Substitutions in a minibinder against a DUF695 domain-containing protein

The target was a DUF695 domain-containing protein from Azospirillum, or possibly one domain of it: MVQPLPPPYEFRFIDKDPYRMCMTDISIDLELNQIISAAALLDSRTSELLHGIHVYDVDLDDGWTHYDRRRAKDAYHPDVKPAVLDLLHEGTRLLLERYKPQQVVCRTEEPTPLGELPARFQETIRFLESQGYKRQFLYQDEEDRWHWECERQELP

The starting design was a 79-residue minibinder: MTRERLLEKVDGRGQATLDIEVDGQPAKAVIRSLVDDEEGLTILSAILYFTYEDGSKEAQPLTAEEAAELKDVVEAKLR

The two are predicted to dock like this:
């Protein structure tokens, strides 16, 4: 049985080269003995920025992260759904504040065959810009995936 | 488990699990956050998992104050 974890949500950092993670617990699964977390990850080798749902298995003392939103959606209690995107953005903010990467690189997981960038990804770019990361590149590849690269802006 | 291994797991993997007793009841303590300083090991965040004799299960997310109370029990389990 999946149970929600109530706010306040407190983030913790995990730093295991080359992966830097920031996560907060959002649900427990009593049947599977699992703890479910909203997590953001920065890969120090590639500057790739990711976020998703982390699963810790208590019996195995081991964890992994799912970046597939559809599967991740079923891993946690529906009562936490309204908060998940905001928690993923907060985890991202905390990573950027702590590590101050000069560049972040992102891409969409699925093709978006429209000629325009969908609004939810524009929201992600605006979020990065609110954190001082100006978009330098935005393009769609041969498989119709969008890519954006953002650079950290120095203060005057 | 050693103190050093516990710290390594929490800092590098984001958690560690220890078998402890709470008021005589066996439990798995999933330690999510801690700090180690001159006053010793302070548990900042944990979840307790209980499996009872009848096979029923319970998970108890701890407040920061409740997690801090695990200090002595956790240190007693470290080698």
């Amino acid at each position: 049985m999946v149970q929600p974890l109530p706010p306040p949500y407190e983030f913790r950092f995990i730093d295991k080269d080359p992966y830097r993670m920031c996560m907060t617990d959002i649900s427990i699964d009593l049947e599977l003995n699992q703890i479910i977390s909203a997590a953001a990850l920065l890969d120090s080798r590639t500057s790739e920025l990711l976020h998703g749902i982390h699963v810790y298995d208590v019996d195995l003392d081991d964890g992994w992260t799912h970046y597939d939103r559809r599967r991740a959606k079923d891993a946690y209690h529906p009562d936490v759904k309204p908060a998940v995107l905001d928690l993923l953005h907060e985890g991202t903010r905390l990573l950027l504040e702590r590590y101050k990467p000069q560049q972040v690189v992102c891409r969409t997981e699925e093709p978006t065959p429209l000629g325009e960038l969908p609004a939810r990804f524009q929201e992600t770019i605006r979020f990065l810009e609110s954190q001082g990361y100006k978009r330098q590149f935005l393009y769609q590849d041969e498989e119709d995936r969008w890519h954006w690269e953002c650079e950290r802006q120095e203060l005057p | 488990m050693t103190r050093e291994r516990l710290l390594e797991k929490v800092d590098g993997r984001g958690q560690a699990t220890l078998d402890i007793e709470v008021d005589g009841q066996p439990a798995k303590a999933v330690i999510r956050s801690l700090v180690d300083d001159e006053e010793g090991l302070t548990i900042l965040s944990a979840i307790l998992y209980f499996t009872y004799e009848d096979g029923s299960k319970e998970a108890q997310p701890l407040t920061a104050e409740e997690a801090a109370e695990l200090k002595d029990v956790v240190e007693a389990k470290l080698r």

The site lay across target strands and their adjoining loops. Target Ile28, Leu30, Ile35, Tyr56 and Val58 made a largely hydrophobic surface, which the binder covered with its own strands. Beside it, target Arg12 and Asp25 presented opposite charges to binder strand 2. The binder's first helix approached target Ile14, Asp15, Lys16 and Asp61.

All structures and effects described here came from computation, and none was measured experimentally. Each variant was compared with the parent sequence, meaning the best design up to that point.

1. Gly12Asp and Arg32Glu. Binder Gly12, in helix 1, grazed target Ile14 and Lys16. Binder Arg32, in strand 2, formed a salt bridge with target Asp25, hydrogen-bonded to Ser37 and rested on Ile35. It also lay against the like-charged target Arg12, with a backbone hydrogen bond between them. The variant underperformed severely in silico. It could not be placed reliably on the target, so its contacts were unknown, although a carboxylate facing Asp25 may have been repelled.

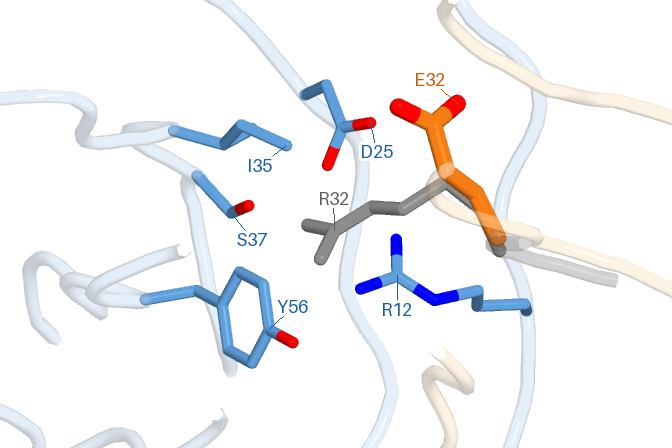
Arg32Glu overlaid on the parent pose near target Arg12, Asp25 and Ser37, with the old side chain gray, the new one orange and target residues blue. Dashes in these pictures mark polar contacts in a single prediction; only those that persist from model to model count as bonds in the text.

2. Asp11Trp and Ile47Trp. Asp11, in binder helix 1, made only glancing contact with target Ile14 and Asp15, while Ile47, in strand 3, sat against target Ile35. By the score, this pair was far inferior. No dependable binding mode emerged. An indole may have been too large for the space at position 47, but either tryptophan could have been responsible.

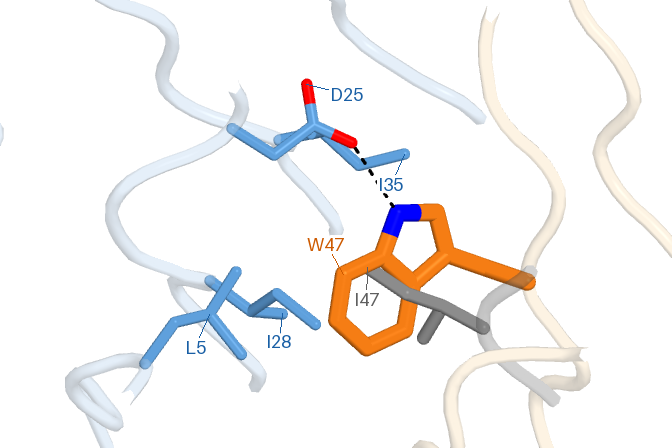
Ile47Trp with target Leu5, Asp25, Ile28 and Ile35.

3. Arg13Met and Lys57Ile. Binder Arg13, in helix 1, brushed target Ile14, and Lys57, in strand 4, lay against target Leu30. The variant was expected to be a weaker binder. Met13 remained peripheral, and Ile57 contacted target Asn33 instead of Leu30. Binder Tyr49 likewise traded Leu30 for Asn33. Uncovering that leucine probably cost more than was recovered by new contacts from binder Lys9 and Thr17 to target Asp61.

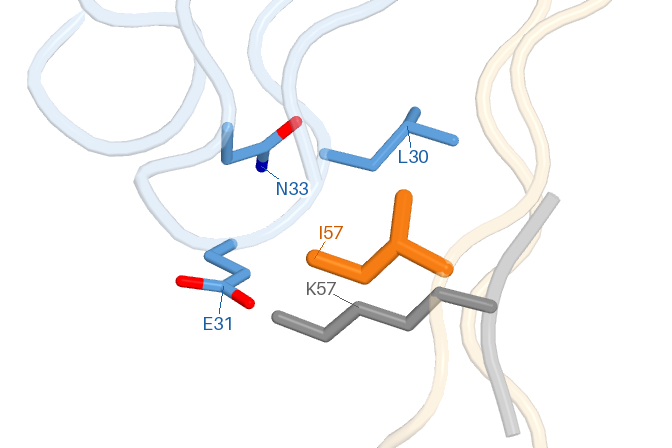
Lys57Ile beside target Leu30, Glu31 and Asn33.

4. Lys9Gln and Asp11Leu. Both lay in binder helix 1, where Lys9 formed a salt bridge with target Asp61 and Asp11 scarcely reached the target. The variant scored about level with the parent sequence and was not kept. Gln9 held Asp61 through a hydrogen bond, Leu11 paired its backbone with that of target Asp15, and binder Arg13 came near the like-charged target Lys16. These gains and losses may have cancelled.

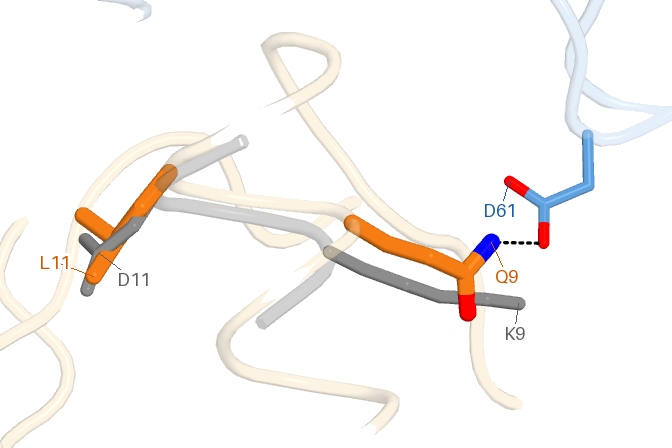
Asp11Leu and Lys9Gln, shown with target Asp61.

5. Lys9Val and Arg32Thr. These replaced the binder residues that paired with target Asp61 and Asp25, respectively. A much weaker binder was predicted, and its position on the target was uncertain. The short, branched side chains probably could not reach those carboxylates, though their separate effects were unresolved.

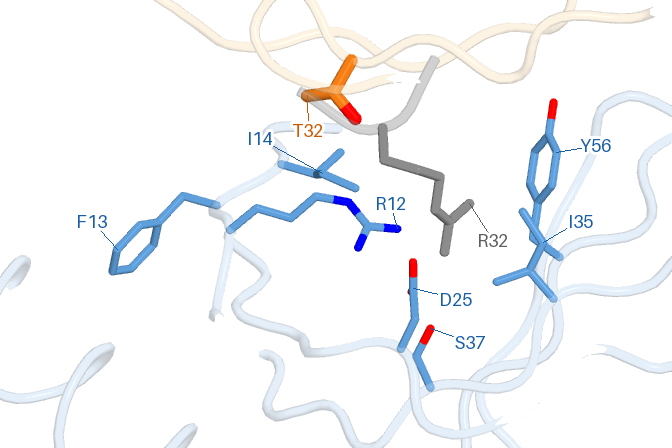
Arg32Thr among target Arg12, Asp25, Ile35 and Ser37.

6. Thr17Arg and Ala59Arg. Thr17, in binder strand 1, hydrogen-bonded to target Tyr56, and Ala59, in strand 4, touched target Ile28. This variant underperformed by a wide margin in silico, leaving no trustworthy complex to inspect. Each substitution put a long, charged side chain where a small one had fitted, so crowding was a plausible cause.

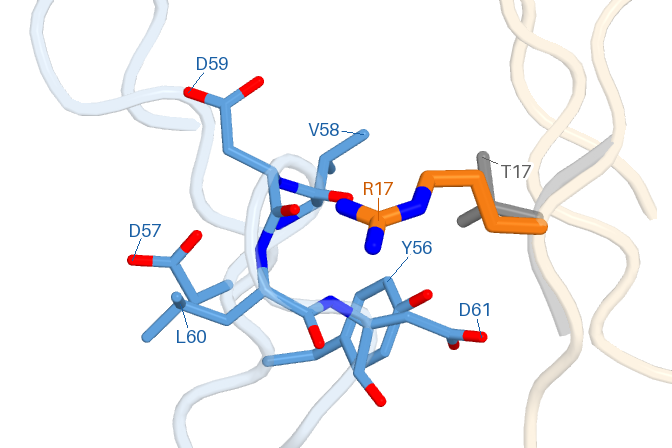
Thr17Arg superimposed on the parent pose, near target Tyr56, Val58 and Asp61.

7. Val30Trp and Tyr49Trp. Val30, in binder strand 2, contacted target Ile35, Tyr56 and Val58. Tyr49, in strand 3, covered target Leu30, Ile35 and Val58 and hydrogen-bonded to the Gln34 backbone. The result was inferior by the score. The binder shifted: Trp30 lost Val58, Trp49 settled on target Ile28, Leu30 and Asn33, and binder Ile47 came away from Ile35. The larger rings seemed to displace the sheet from the middle of the hydrophobic surface.

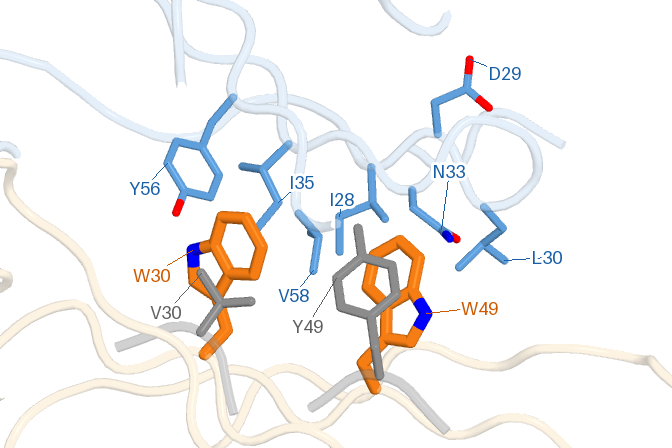
Tyr49Trp and Val30Trp with target Ile28, Leu30, Asn33, Ile35, Tyr56 and Val58.

8. Asp11Met and Arg32Asn. Binder Asp11 sat at the margin near target Asp15, whereas Arg32 engaged target Arg12, Asp25, Ile35 and Ser37. Binding was expected to be far weaker, and the model gave no secure orientation. Suspicion fell more on position 32, where asparagine may have been too short to reach Asp25, but the pair did not isolate it.

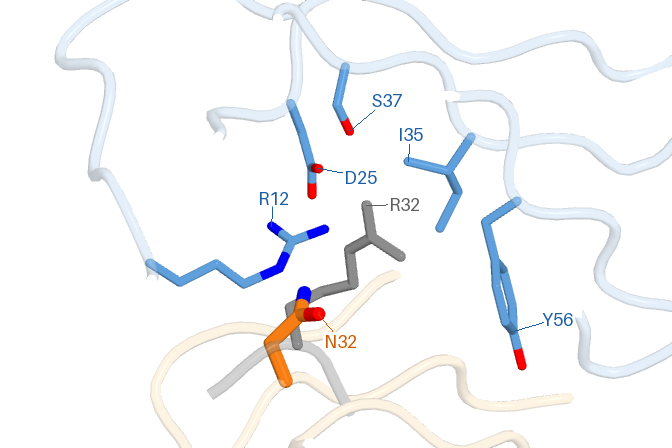
Arg32Asn near target Arg12, Asp25 and Ser37.

9. Lys9Tyr and Ala59Lys. In the parent sequence, Lys9 paired with target Asp61 and Ala59 met target Ile28. The score placed this variant as greatly inferior. Its contacts could not be read with confidence. Losing the salt bridge and bringing a long, charged side chain up to an isoleucine could both have contributed.

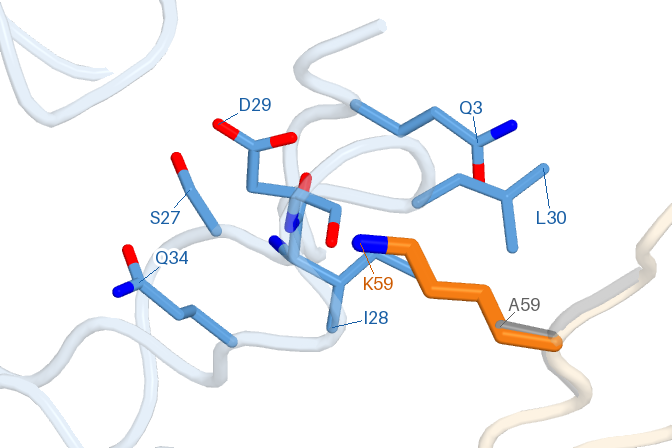
Ala59Lys overlaid on the parent pose beside target Ser27, Ile28 and Asp29.

10. Arg32Asn and Ile47Leu. Both original binder residues leaned on target Ile35, and Arg32 also reached Asp25 and Ser37. In silico the variant underperformed heavily, with no well-defined complex. Asn32 had now fared poorly with different partners, which suggested that it was a poor fit and left the effect of Leu47 open.

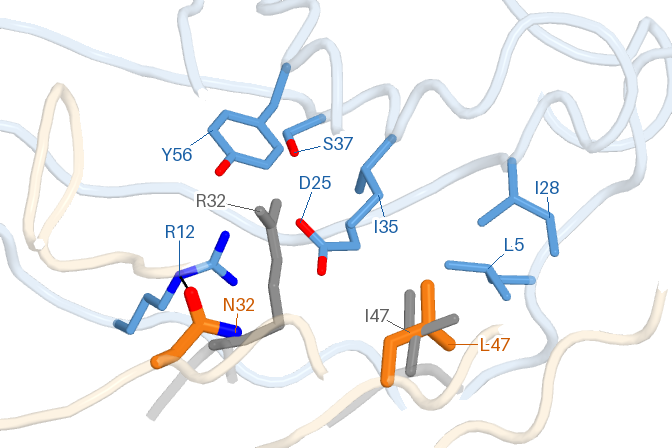
Arg32Asn and Ile47Leu with target Arg12, Asp25, Ile28 and Ile35.

11. Gly12Tyr and Lys28Arg. Binder Gly12 skimmed target Ile14 and Lys16, and Lys28, in strand 2, rested on target Val58. The prediction was for a much weaker binder, with no reliable docking geometry. Since lysine to arginine was the milder change, the likelier problem was a lack of room for a ring where glycine had approached the target.

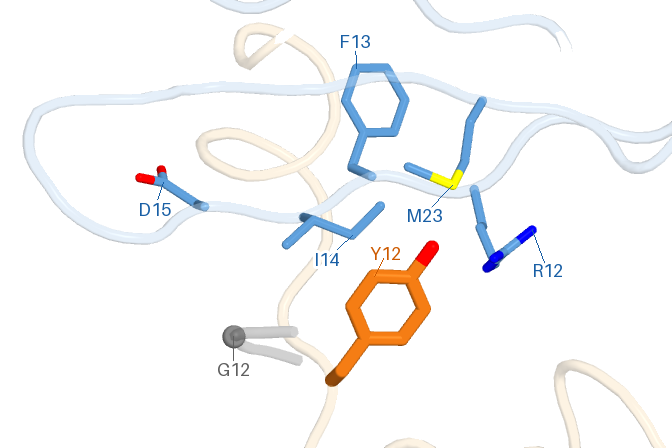
Gly12Tyr placed on the parent pose, next to target Arg12, Phe13, Ile14 and Asp15.

12. Lys9Val and Arg32Gln. The original binder side chains made the salt bridges to target Asp61 and Asp25. This combination was far inferior by the score, and its interface was unresolved. Valine could offer Asp61 no side-chain hydrogen bond, whereas glutamine retained some reach and polarity, so the result could not be read as a verdict on either alone.

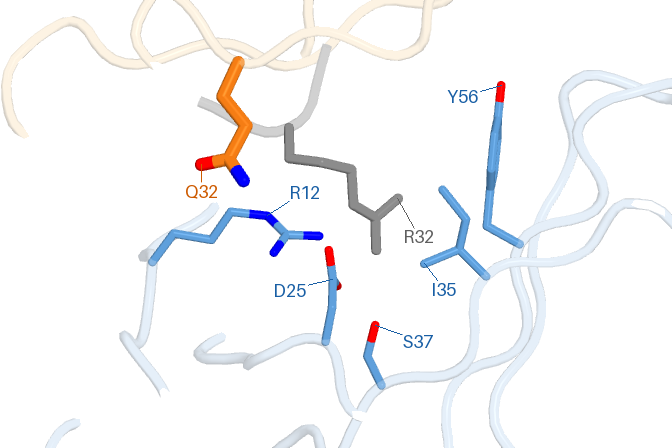
Arg32Gln with target Arg12, Asp25, Ile35 and Ser37.

13. Lys9Arg and Ala59Glu. Binder Lys9 faced the charge of target Asp61, and Ala59 the hydrocarbon of target Ile28. The variant underperformed sharply in silico and had no convincing placement. Arginine preserved the positive charge, so the more natural explanation was the cost of pressing a carboxylate against Ile28.

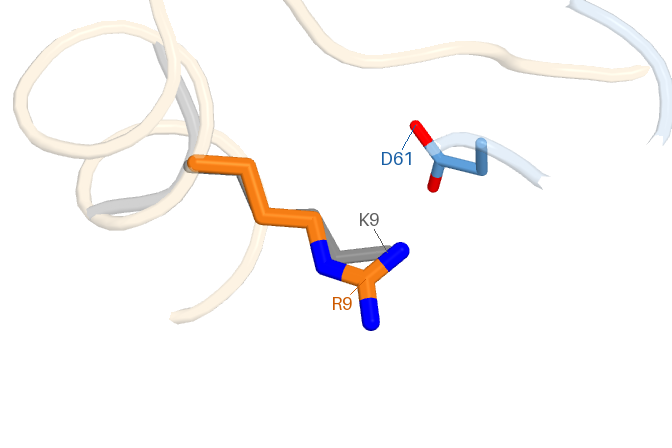
Lys9Arg superimposed on the parent pose with target Asp61.

14. Ala16Leu and Tyr49Asp. Ala16, in binder strand 1, lightly contacted target Tyr56 and Asp61, while Tyr49 spanned target Leu30, Ile35 and Val58. Far weaker binding was predicted. Although no complex could be assigned reliably, exchanging an aromatic ring for a small acid probably removed packing and put charge on a nonpolar surface.

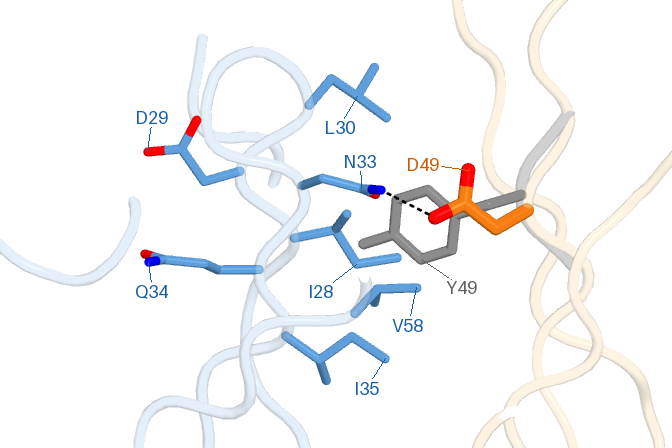
Tyr49Asp among target Ile28, Leu30, Ile35 and Val58.

15. Arg32His and Ala59Thr. Binder Arg32 lay by target Arg12 and Asp25, and Ala59 against target Ile28. By the score the variant was markedly inferior, and its orientation was uncertain, so the starting design remained the parent sequence. Histidine may have lacked the reach or flexibility to meet Asp25, and threonine may have crowded Ile28.

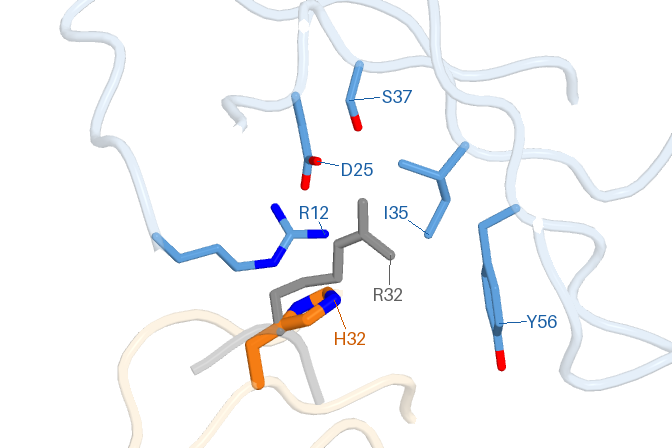
Arg32His overlaid on the parent pose near target Arg12, Asp25 and Ser37.

16. Arg32Gln and Ser33Gln. Binder Arg32 paired with target Asp25 while lying close to the positive target Arg12, and its strand 2 neighbour Ser33 had no consistent target contact. The variant outperformed by a large margin in silico and became the parent sequence. Gln32 hydrogen-bonded to Asp25, and both glutamines packed against Arg12. Binder Thr17 gained packing with target Asp61 and Tyr49 with target Asn33, although binder Arg13 now neared target Lys16. Glutamine probably relieved repulsion from Arg12 while still satisfying Asp25. Because Gln32 had also been present in variant 12, the gain apparently depended on adding Gln33, keeping Lys9, or both.

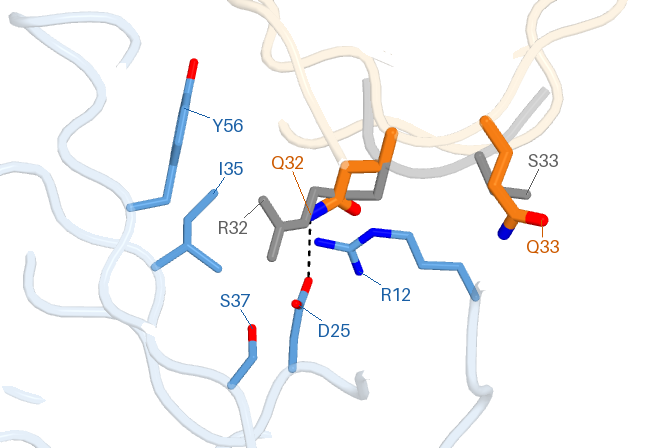
Arg32Gln and Ser33Gln with target Arg12, Asp25, Ile35 and Ser37.

17. Arg13Lys and Val30Leu. In the new parent sequence, Arg13 sat near target Lys16, and Val30 contacted target Ile35, Tyr56 and Val58. This variant was expected to be a far weaker binder and was dropped. Lys13 gained a salt bridge with target Asp62, and Leu30 kept the valine's partners. However, binder Gln15 lost a hydrogen bond to target Arg12, and binder Tyr49 left target Ile28 and switched its hydrogen bond from the Gln34 backbone to Asn33. Leucine's extra bulk may have disturbed its neighbours, but the contacts did not fully explain so large a loss.

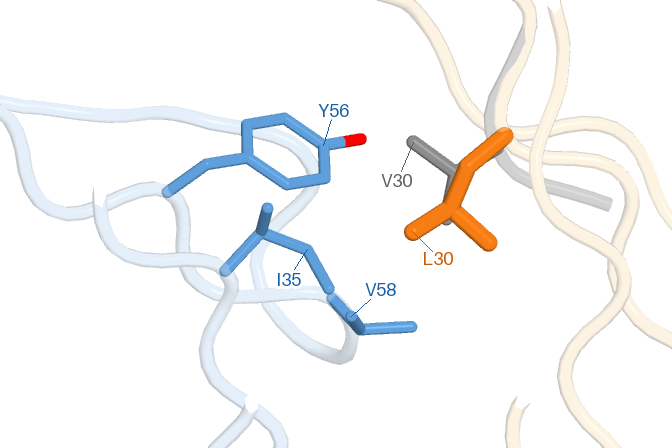
Val30Leu against target Ile35, Tyr56 and Val58.

18. Asp11Ala and Tyr49Phe. Binder Asp11 grazed target Ile14 and Asp15. Binder Tyr49 by now covered target Ile28, Leu30, Asn33, Ile35 and Val58 and hydrogen-bonded to the Gln34 backbone. The variant was superior by the score, and both substitutions were kept. Ala11 made a main-chain hydrogen bond with the Asp15 backbone, and Phe49 retained all the ring's packing partners without the bond to Gln34. Binder Lys9 lost packing against target Asp61 but kept its salt bridge, and binder Lys57 lost a hydrogen bond to Asn33. Removing an acid near Asp15 may have helped, as may a less polar ring. The same backbone pairing had brought no net gain in variant 4, so it could not simply be given the credit.

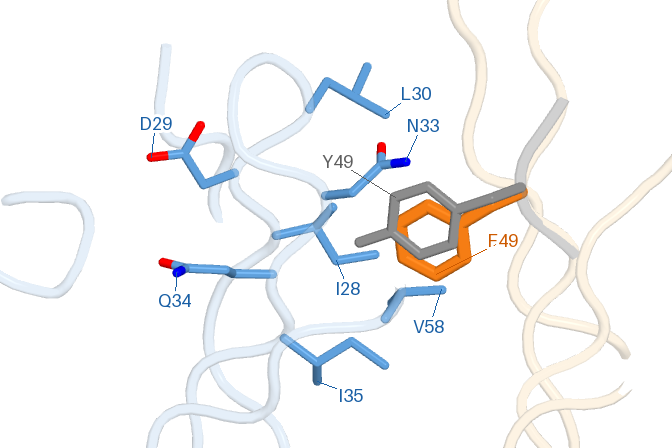
Tyr49Phe with target Ile28, Leu30, Asn33, Gln34, Ile35 and Val58.

The best design was variant 18, which carried Asp11Ala, Arg32Gln, Ser33Gln and Tyr49Phe. It far outperformed the starting design in silico, and its interface was predicted with confidence. Its sequence was: MTRERLLEKVAGRGQATLDIEVDGQPAKAVIQQLVDDEEGLTILSAILFFTYEDGSKEAQPLTAEEAAELKDVVEAKLR

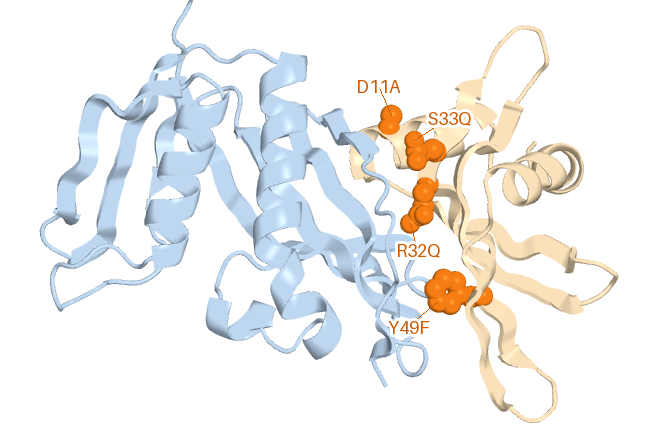
The whole final complex, with the target pale blue, the binder pale orange and the side chains that differ from the start as orange spheres.

Overall, the predictions favored a closely fitted, nonpolar sheet over target Ile28, Leu30, Ile35, Tyr56 and Val58. On the binder, that meant a compact Val30, an aliphatic Ile47, a phenyl ring at 49 and a small Ala59, flanked by Lys28 on target Val58 and Lys57 on target Leu30. Variants that enlarged positions 30 or 59, put tryptophan at 47 or 49, or brought charge to 49 or 59 all underperformed, although each carried a second substitution.

Around that core, the predictions favored polar groups suited to all of their neighbours. Target Arg12 and Asp25 were best met by neutral glutamines at binder positions 32 and 33 together, supported by hydrogen bonds from binder Gly14 and Gln15 to Arg12. The preferred binder also kept Lys9 against target Asp61, Thr17 against target Tyr56 and Asp61, and small, uncharged residues at 11 and 12 near target Asp15. On the same computed evidence, the things to avoid were shorter or acidic side chains at 32, valine at 9, and bulk or charge at 12 and 17.